User: What chemical problem does a nanobody face at this site on a fungal HPt domain-containing protein?

Target sequence: MTTFDQLLDMDDEDDHGFSFSIVSNYFEQAEATFKEMDTALNKGDLSELSRLGHFLKGSSAAIGLSKVKKTCERIQNIGNRQDGEERLTEAEALKRIESLLEQVKEEYAEAEAHLKSIYEEAR

Starting nanobody: QVQLQESGGGLVQPGGSLRLSCTASESLDDILVMGWYRQISGKERELVARINIPLDYTDYSDSVKGRFTITRDNTKNTVYLQMNSLKRGDTAVYYCNAFALDDFGLEEIWGQGTQVTVSS

A model of the two together, with the target as the first chain:
Amino acid sequence: MTTFDQLLDMDDEDDHGFSFSIVSNYFEQAEATFKEMDTALNKGDLSELSRLGHFLKGSSAAIGLSKVKKTCERIQNIGNRQDGEERLTEAEALKRIESLLEQVKEEYAEAEAHLKSIYEEAR
Amino acid sequence: QVQLQESGGGLVQPGGSLRLSCTASESLDDILVMGWYRQISGKERELVARINIPLDYTDYSDSVKGRFTITRDNTKNTVYLQMNSLKRGDTAVYYCNAFALDDFGLEEIWGQGTQVTVSS
Repeated sequence: MTTFDQLLDMDDEDDHGFSFSIVSNYFEQAEATFKEMDTALNKGDLSELSRLGHFLKGSSAAIGLSKVKKTCERIQNIGNRQDGEERLTEAEALKRIESLLEQVKEEYAEAEAHLKSIYEEAR
Repeated sequence: QVQLQESGGGLVQPGGSLRLSCTASESLDDILVMGWYRQISGKERELVARINIPLDYTDYSDSVKGRFTITRDNTKNTVYLQMNSLKRGDTAVYYCNAFALDDFGLEEIWGQGTQVTVSS
């Protein structure tokens, strides 16, 4: 929220074209990343899940999507078989990531709808 | 607090090239946007080029599209501006700009500027 407002504030006088281009590109990349996470989960590829979680964590932070960021951070850490101080087996990590992937897709869908409504009102 | 250091400015003939560098004092992982603005004498500061660091997305002013290219090197915490086909109208002080992400939002940071002079 606050970070997103500052993103809007970096736009020039010509509407919010720059911030919208950043947000639109984020939507494309996030949706592609979710598909890659689905593939990695089906293959049991924890290393790839961790890499993808790290990537989307950073992108989401830059847009100000704190819920998505936090869930991606957990995916990143659990892909390294860590959940807090708990060391996980491969099977435990995959099962937790399956649940978190469902959760983050819901968080993303809510954020996407909210952000799109902001740009429709700013038109 | 992130600090920005520009280099690479100088005197060049029309049609020539220069490469500007901007090095951040901290990792680019904490920076949302880096870019270049310029101030032509007697005018307000204007956007030249900027890059969304996490998404690797670039934006250019119309006056420099096709001539200037912004790139980055994460290992050196540096963003570059390759300026080709320079024109007298590109003469300006070029400022590096960044928006760094912290716990409370975005902090806007400016470099001290580097002079680019296009003259025969």

Reply: It must cover a mostly helical surface where greasy side chains, including the target's Leu7, Met10, Phe18 and Ile22, lie among polar groups that are costly to bury without a partner. All structures and outcomes here are computed, not measured. Numbering is sequential along each chain, not an antibody scheme. Mutations are always in the binder, and each step is compared with the template, the best design so far.

User: Does L55F+Y57V+F104E improve binding, or is it a liability?

Reply: It improves predicted binding and becomes the template. In CDR2, Leu55 only grazes the target's Asn25, whereas Phe55 lies across Ile22, Asn25, Tyr26 and Gln29. Val57 keeps the tyrosine's contact with target Ser21 and adds Phe18 and Ile22. Position 104 in CDR3 has no stable contact before or after. Better hydrophobic coverage is a plausible cause, but no single mutation can be credited.

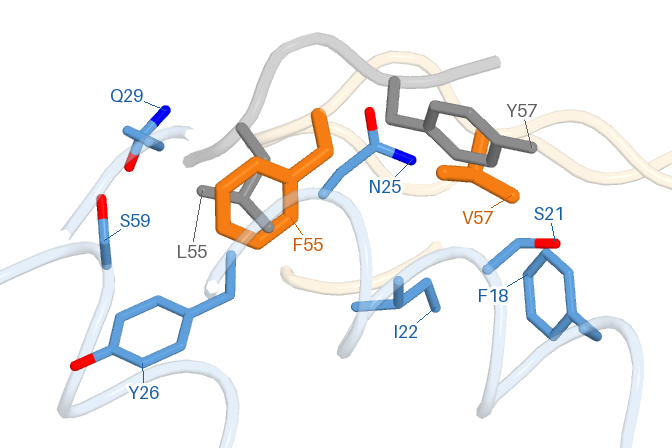
L55F and Y57V, with old side chains gray, new ones orange, and target residues including Phe18, Ile22 and Tyr26 blue. Here and below, any dashes link polar atoms that lie close in one sampled model; the description keeps to bonds found in a majority of the models.

User: If we swap in F55I+D59W+F99L, does the binder hold on any differently?

Reply: Yes, its predicted hold is far weaker, and the template stays. Phe55's broad contact is at stake, along with Asp59 against target Phe18 and Phe99 against target Met10. No reliable binding arrangement emerges, so new contacts cannot be read or blame assigned.

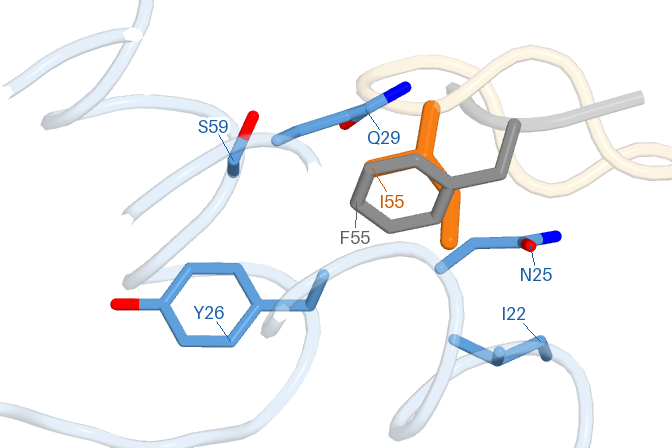
F55I near target Ile22, Asn25, Tyr26 and Gln29.

User: Is D29L neutral as far as binding goes?

Reply: No, it is predicted to be detrimental and is dropped. Neither side chain at this CDR1 position touches the target consistently, so the contacts don't explain the loss.

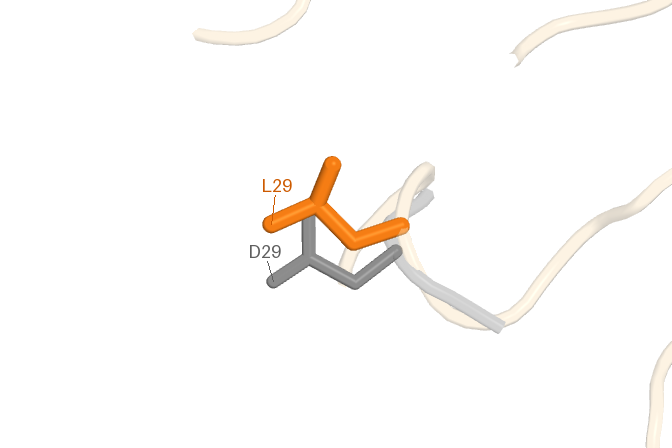
D29L, with the old binder overlaid on the new pose and no target residue close enough to draw.

User: Predict the consequence of F99Y for target engagement.

Reply: Probably little change, so Phe99 stays. Both rings rest on the target's Met10, and the hydroxyl finds no evident partner.

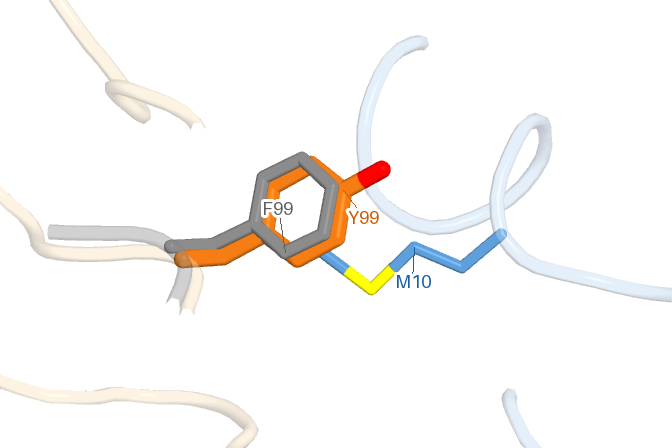
F99Y beside target Met10.

User: Does V33L help or hurt?

Reply: It hurts predicted binding and is not kept. Valine and leucine at this CDR1 position both meet the target's Met10 and Phe18. The longer side chain gains no partner and may fit the space less well.

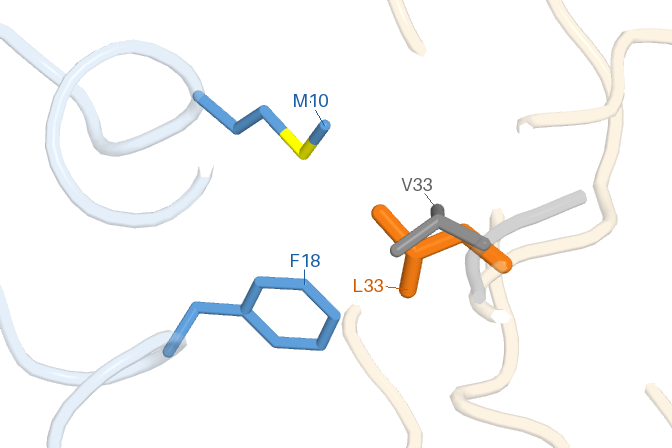
V33L beside target Met10 and Phe18.

User: With F55P, does the binder hold on differently?

Reply: Yes, the modelled hold weakens, so Phe55 stays. Proline retains the target's Asn25 and Gln29 but loses Ile22 and Tyr26, and binder Arg50 no longer leans on target Met10. This suggests that the aromatic ring's reach to hydrophobic neighbours matters, though proline also constrains the backbone.

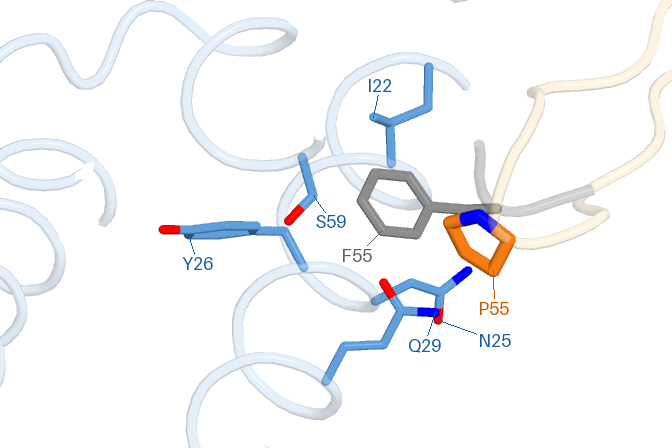
F55P near target Ile22, Asn25, Tyr26 and Gln29.

User: Is N52Q+D59E+L106F a neutral change?

Reply: No, it is computed to be detrimental and is discarded. Gln52 keeps the asparagine's contact with target Ile22 and adds hydrogen bonds to Ser21 and Asn25, but Glu59 lets go of Phe18. Phe106 trades target Thr3 for Leu7 and Met10 while holding Gln6. The binder shifts, and its Val33 and Arg50 lose target Met10, including Arg50's hydrogen bond to that backbone. These losses may outweigh the new bonds, but the cause is not isolated.

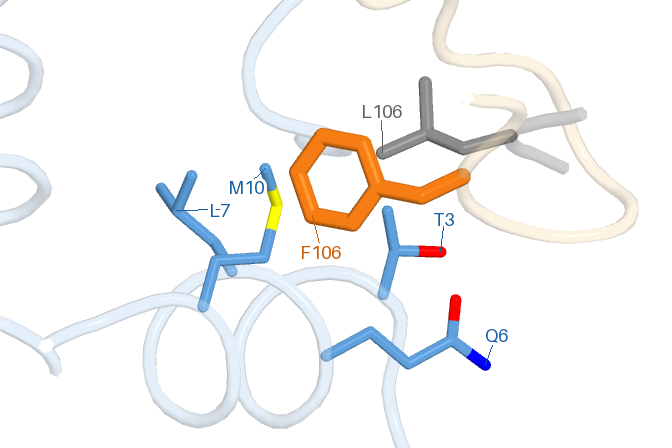
L106F near target Thr3, Gln6, Leu7 and Met10.

User: What should G105T do to engagement?

Reply: Stronger engagement is expected, and it joins the template. Gly105 in CDR3 only brushes the target's Thr3 and Gln6, while threonine settles against Thr2. Binder Glu104 gains hydrogen bonds to target Thr3 through its backbone, and binder Pro54 meets target Ala62. Replacing flexible glycine may steady the loop against the target's N-terminus.

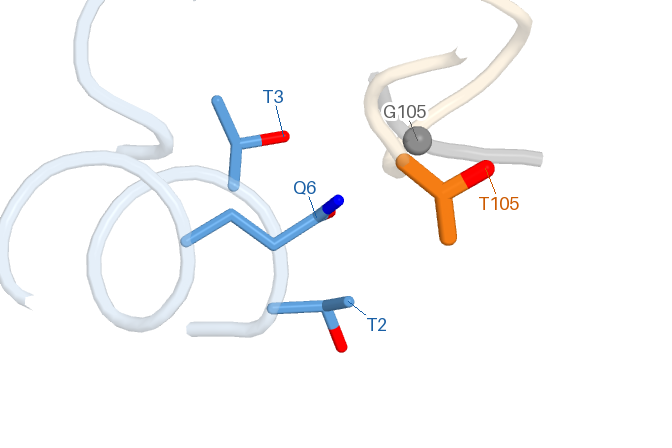
G105T near target Thr2, Thr3 and Gln6.

User: Is L32Y an improvement or a liability?

Reply: A predicted liability, so the template stands. Leu32 in CDR1 touches the target's Ala62. Tyrosine keeps that contact, hydrogen-bonds to Ala62's backbone and reaches Leu7 and Met10. However, the backbone-to-backbone bond between binder Glu104 and target Thr3 disappears, so the bulky ring may disturb CDR3.

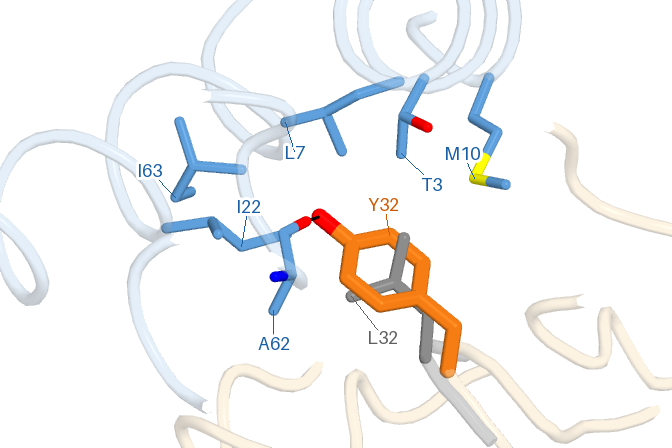
L32Y near target Thr3, Leu7, Met10 and Ala62.

User: Does swapping in L106Y alter the hold?

Reply: Yes, it is predicted to loosen, and Leu106 stays. Tyrosine keeps leucine's contact with target Thr3 and the backbone hydrogen bond to Gln6, and adds a bond to Ala62's backbone. It stops nestling against Gln6, though, and binder Arg50, Asn52 and Leu101 lose packing with target Met10, Phe18 and Ala61, respectively. A rigid ring here may unsettle the wider interface.

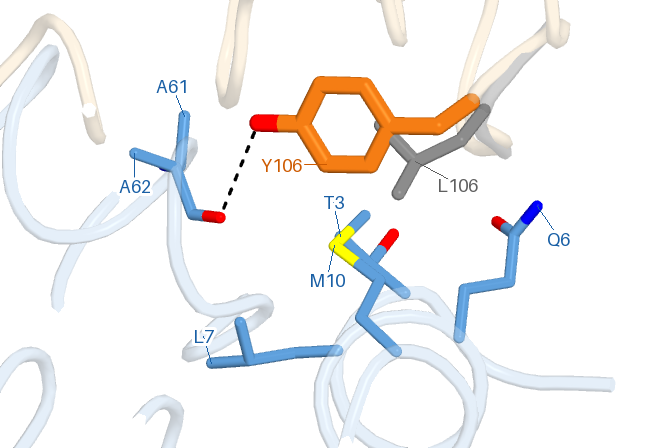
L106Y near target Thr3, Gln6 and Ala62.

User: Is L106M neutral?

Reply: No, it is predicted to be beneficial and is carried forward. Methionine preserves leucine's contacts with target Thr3 and Gln6 and extends to Leu7 and Met10. The backbone of binder Thr105 gains a hydrogen bond to target Thr3, although Phe55 slips off target Gln29. A flexible, unbranched side chain probably follows this surface more easily than a ring.

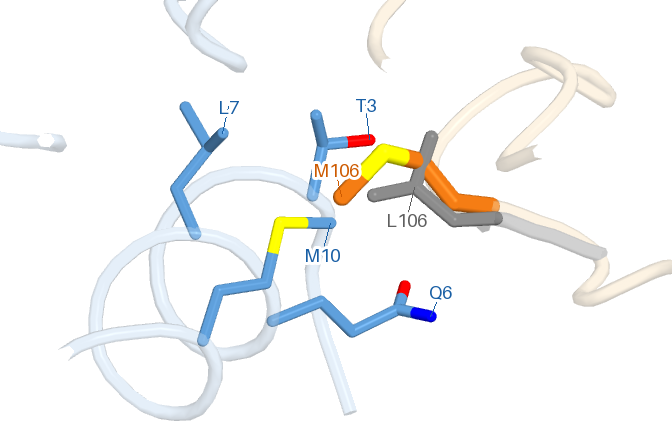
L106M beside target Thr3, Gln6, Leu7 and Met10.

User: Predict the effect of V33I+D59W+L101I.

Reply: Probably much weaker engagement, so none is kept. Ile33 still meets the target's Met10 and Phe18, and Trp59 still meets Phe18, so the added bulk finds no new partners. Ile101 in CDR3 only skims target Thr3 and Ala61, where leucine sat against Ala61. Binder Phe55 trades target Ser59 for Gln29. Crowding near Phe18 is possible, but the mutations' effects cannot be separated.

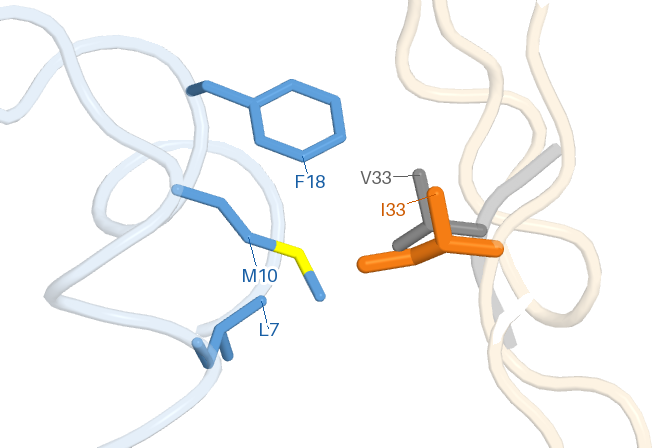
V33I near target Leu7, Met10 and Phe18.

User: On this template, does F99Y help or hurt?

Reply: Neither; it is about neutral in the prediction, and Phe99 remains. Either ring contacts the target's Met10, even with methionine at binder position 106.

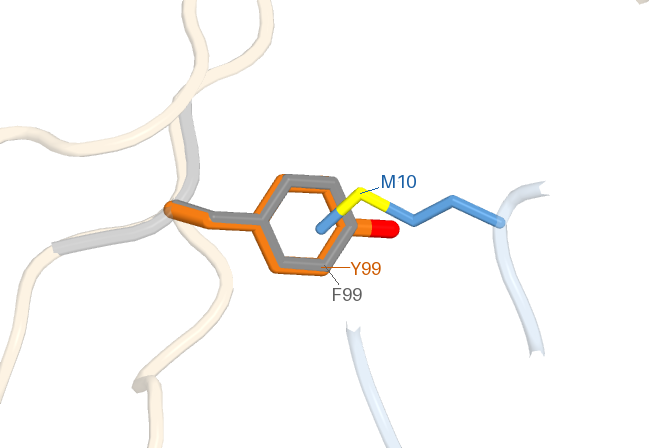
F99Y next to target Met10.

User: If we swap in L32N, does the hold change?

Reply: Yes, the binder is predicted to hold on better, and this becomes the template. Asparagine keeps leucine's contact with target Ala62 and hydrogen-bonds to its backbone. Tyrosine bonded there too, so the advantage may lie in doing it with little bulk. Elsewhere, binder Thr105 bonds to the backbone of target Met1, Phe55 regains Gln29, Leu101 moves from Ala61 to Ala62, and Met106 loses Met10.

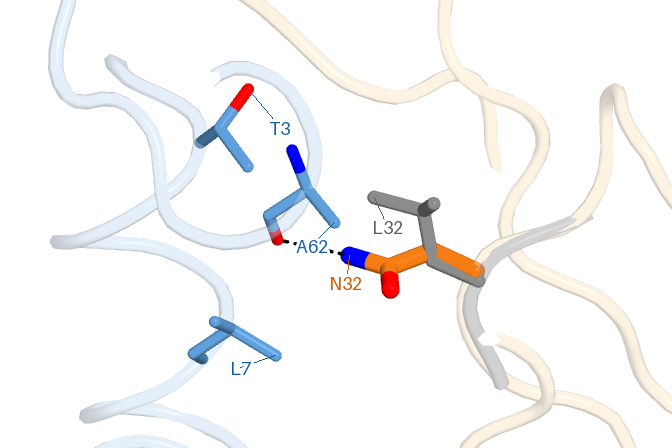
L32N near target Thr3, Leu7 and Ala62.

User: With Asn32 in place, is F99Y neutral?

Reply: Yes, predicted binding is about the same, and the template is unchanged. The contact with target Met10 persists, and the hydroxyl appears merely tolerated.

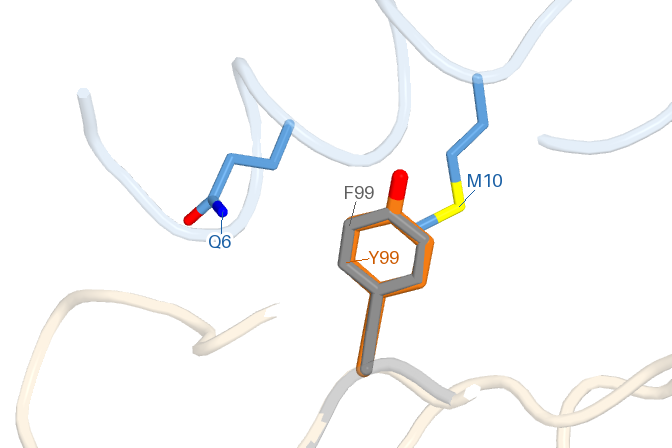
F99Y near target Gln6 and Met10.

User: What is the consequence of F55Y+T58N+F99I for engagement?

Reply: It is expected to be far weaker, and the mutations are dropped. In the template, Phe55 spans the target's Ile22, Asn25, Tyr26, Gln29 and Ser59, Thr58 in CDR2 grazes Phe18, and Phe99 meets Met10. The variant has no dependable modelled placement. Both variants that remove the ring at 99 fare this way, but both also alter Phe55, so the cause stays open.

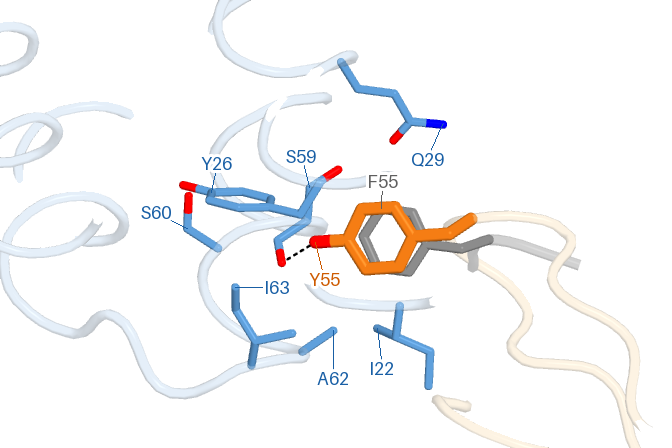
F55Y near target Ile22, Tyr26, Gln29 and Ser59.

User: Which design is best overall, and what does this target want?

Reply: The best carries L32N+L55F+Y57V+F104E+G105T+L106M. It is predicted to bind far better than the start, with a confidently modelled interface.

Final sequence: QVQLQESGGGLVQPGGSLRLSCTASESLDDINVMGWYRQISGKERELVARINIPFDVTDYSDSVKGRFTITRDNTKNTVYLQMNSLKRGDTAVYYCNAFALDDETMEEIWGQGTQVTVSS

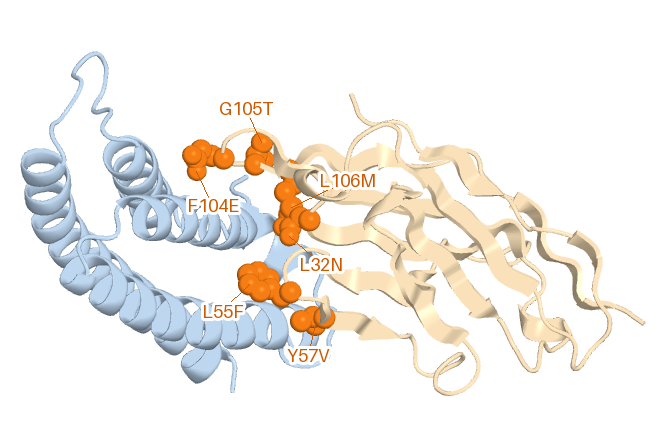
The final complex, with the target pale blue, the binder pale orange and side chains that differ from the start as orange spheres.

The predictions favor close hydrophobic cover of the target's Met10, Phe18 and Ile22: compact valines at binder positions 33 and 57, phenylalanine at 55, and phenylalanine or tyrosine at 99. Binder Arg50, Asn52 and Asp59 complete this patch, with Arg50 bonding to the backbone of target Met10.

Around it, they favor small, polar Asn32 against target Ala62, with Thr105 and flexible Met106 along the target's N-terminal stretch. Binder Glu104 ends up hydrogen-bonded to target Thr3 and Ser66 and salt-bridged to Lys69, although its contribution is never isolated.

They disfavor tyrosine at 32 or 106, leucine at 29 or 33, and proline at 55. Tryptophan at 59 and nonaromatic residues at 99 are suspect, but appear only in combinations. Extra contacts seem worthwhile mainly when the surrounding interface stays in place.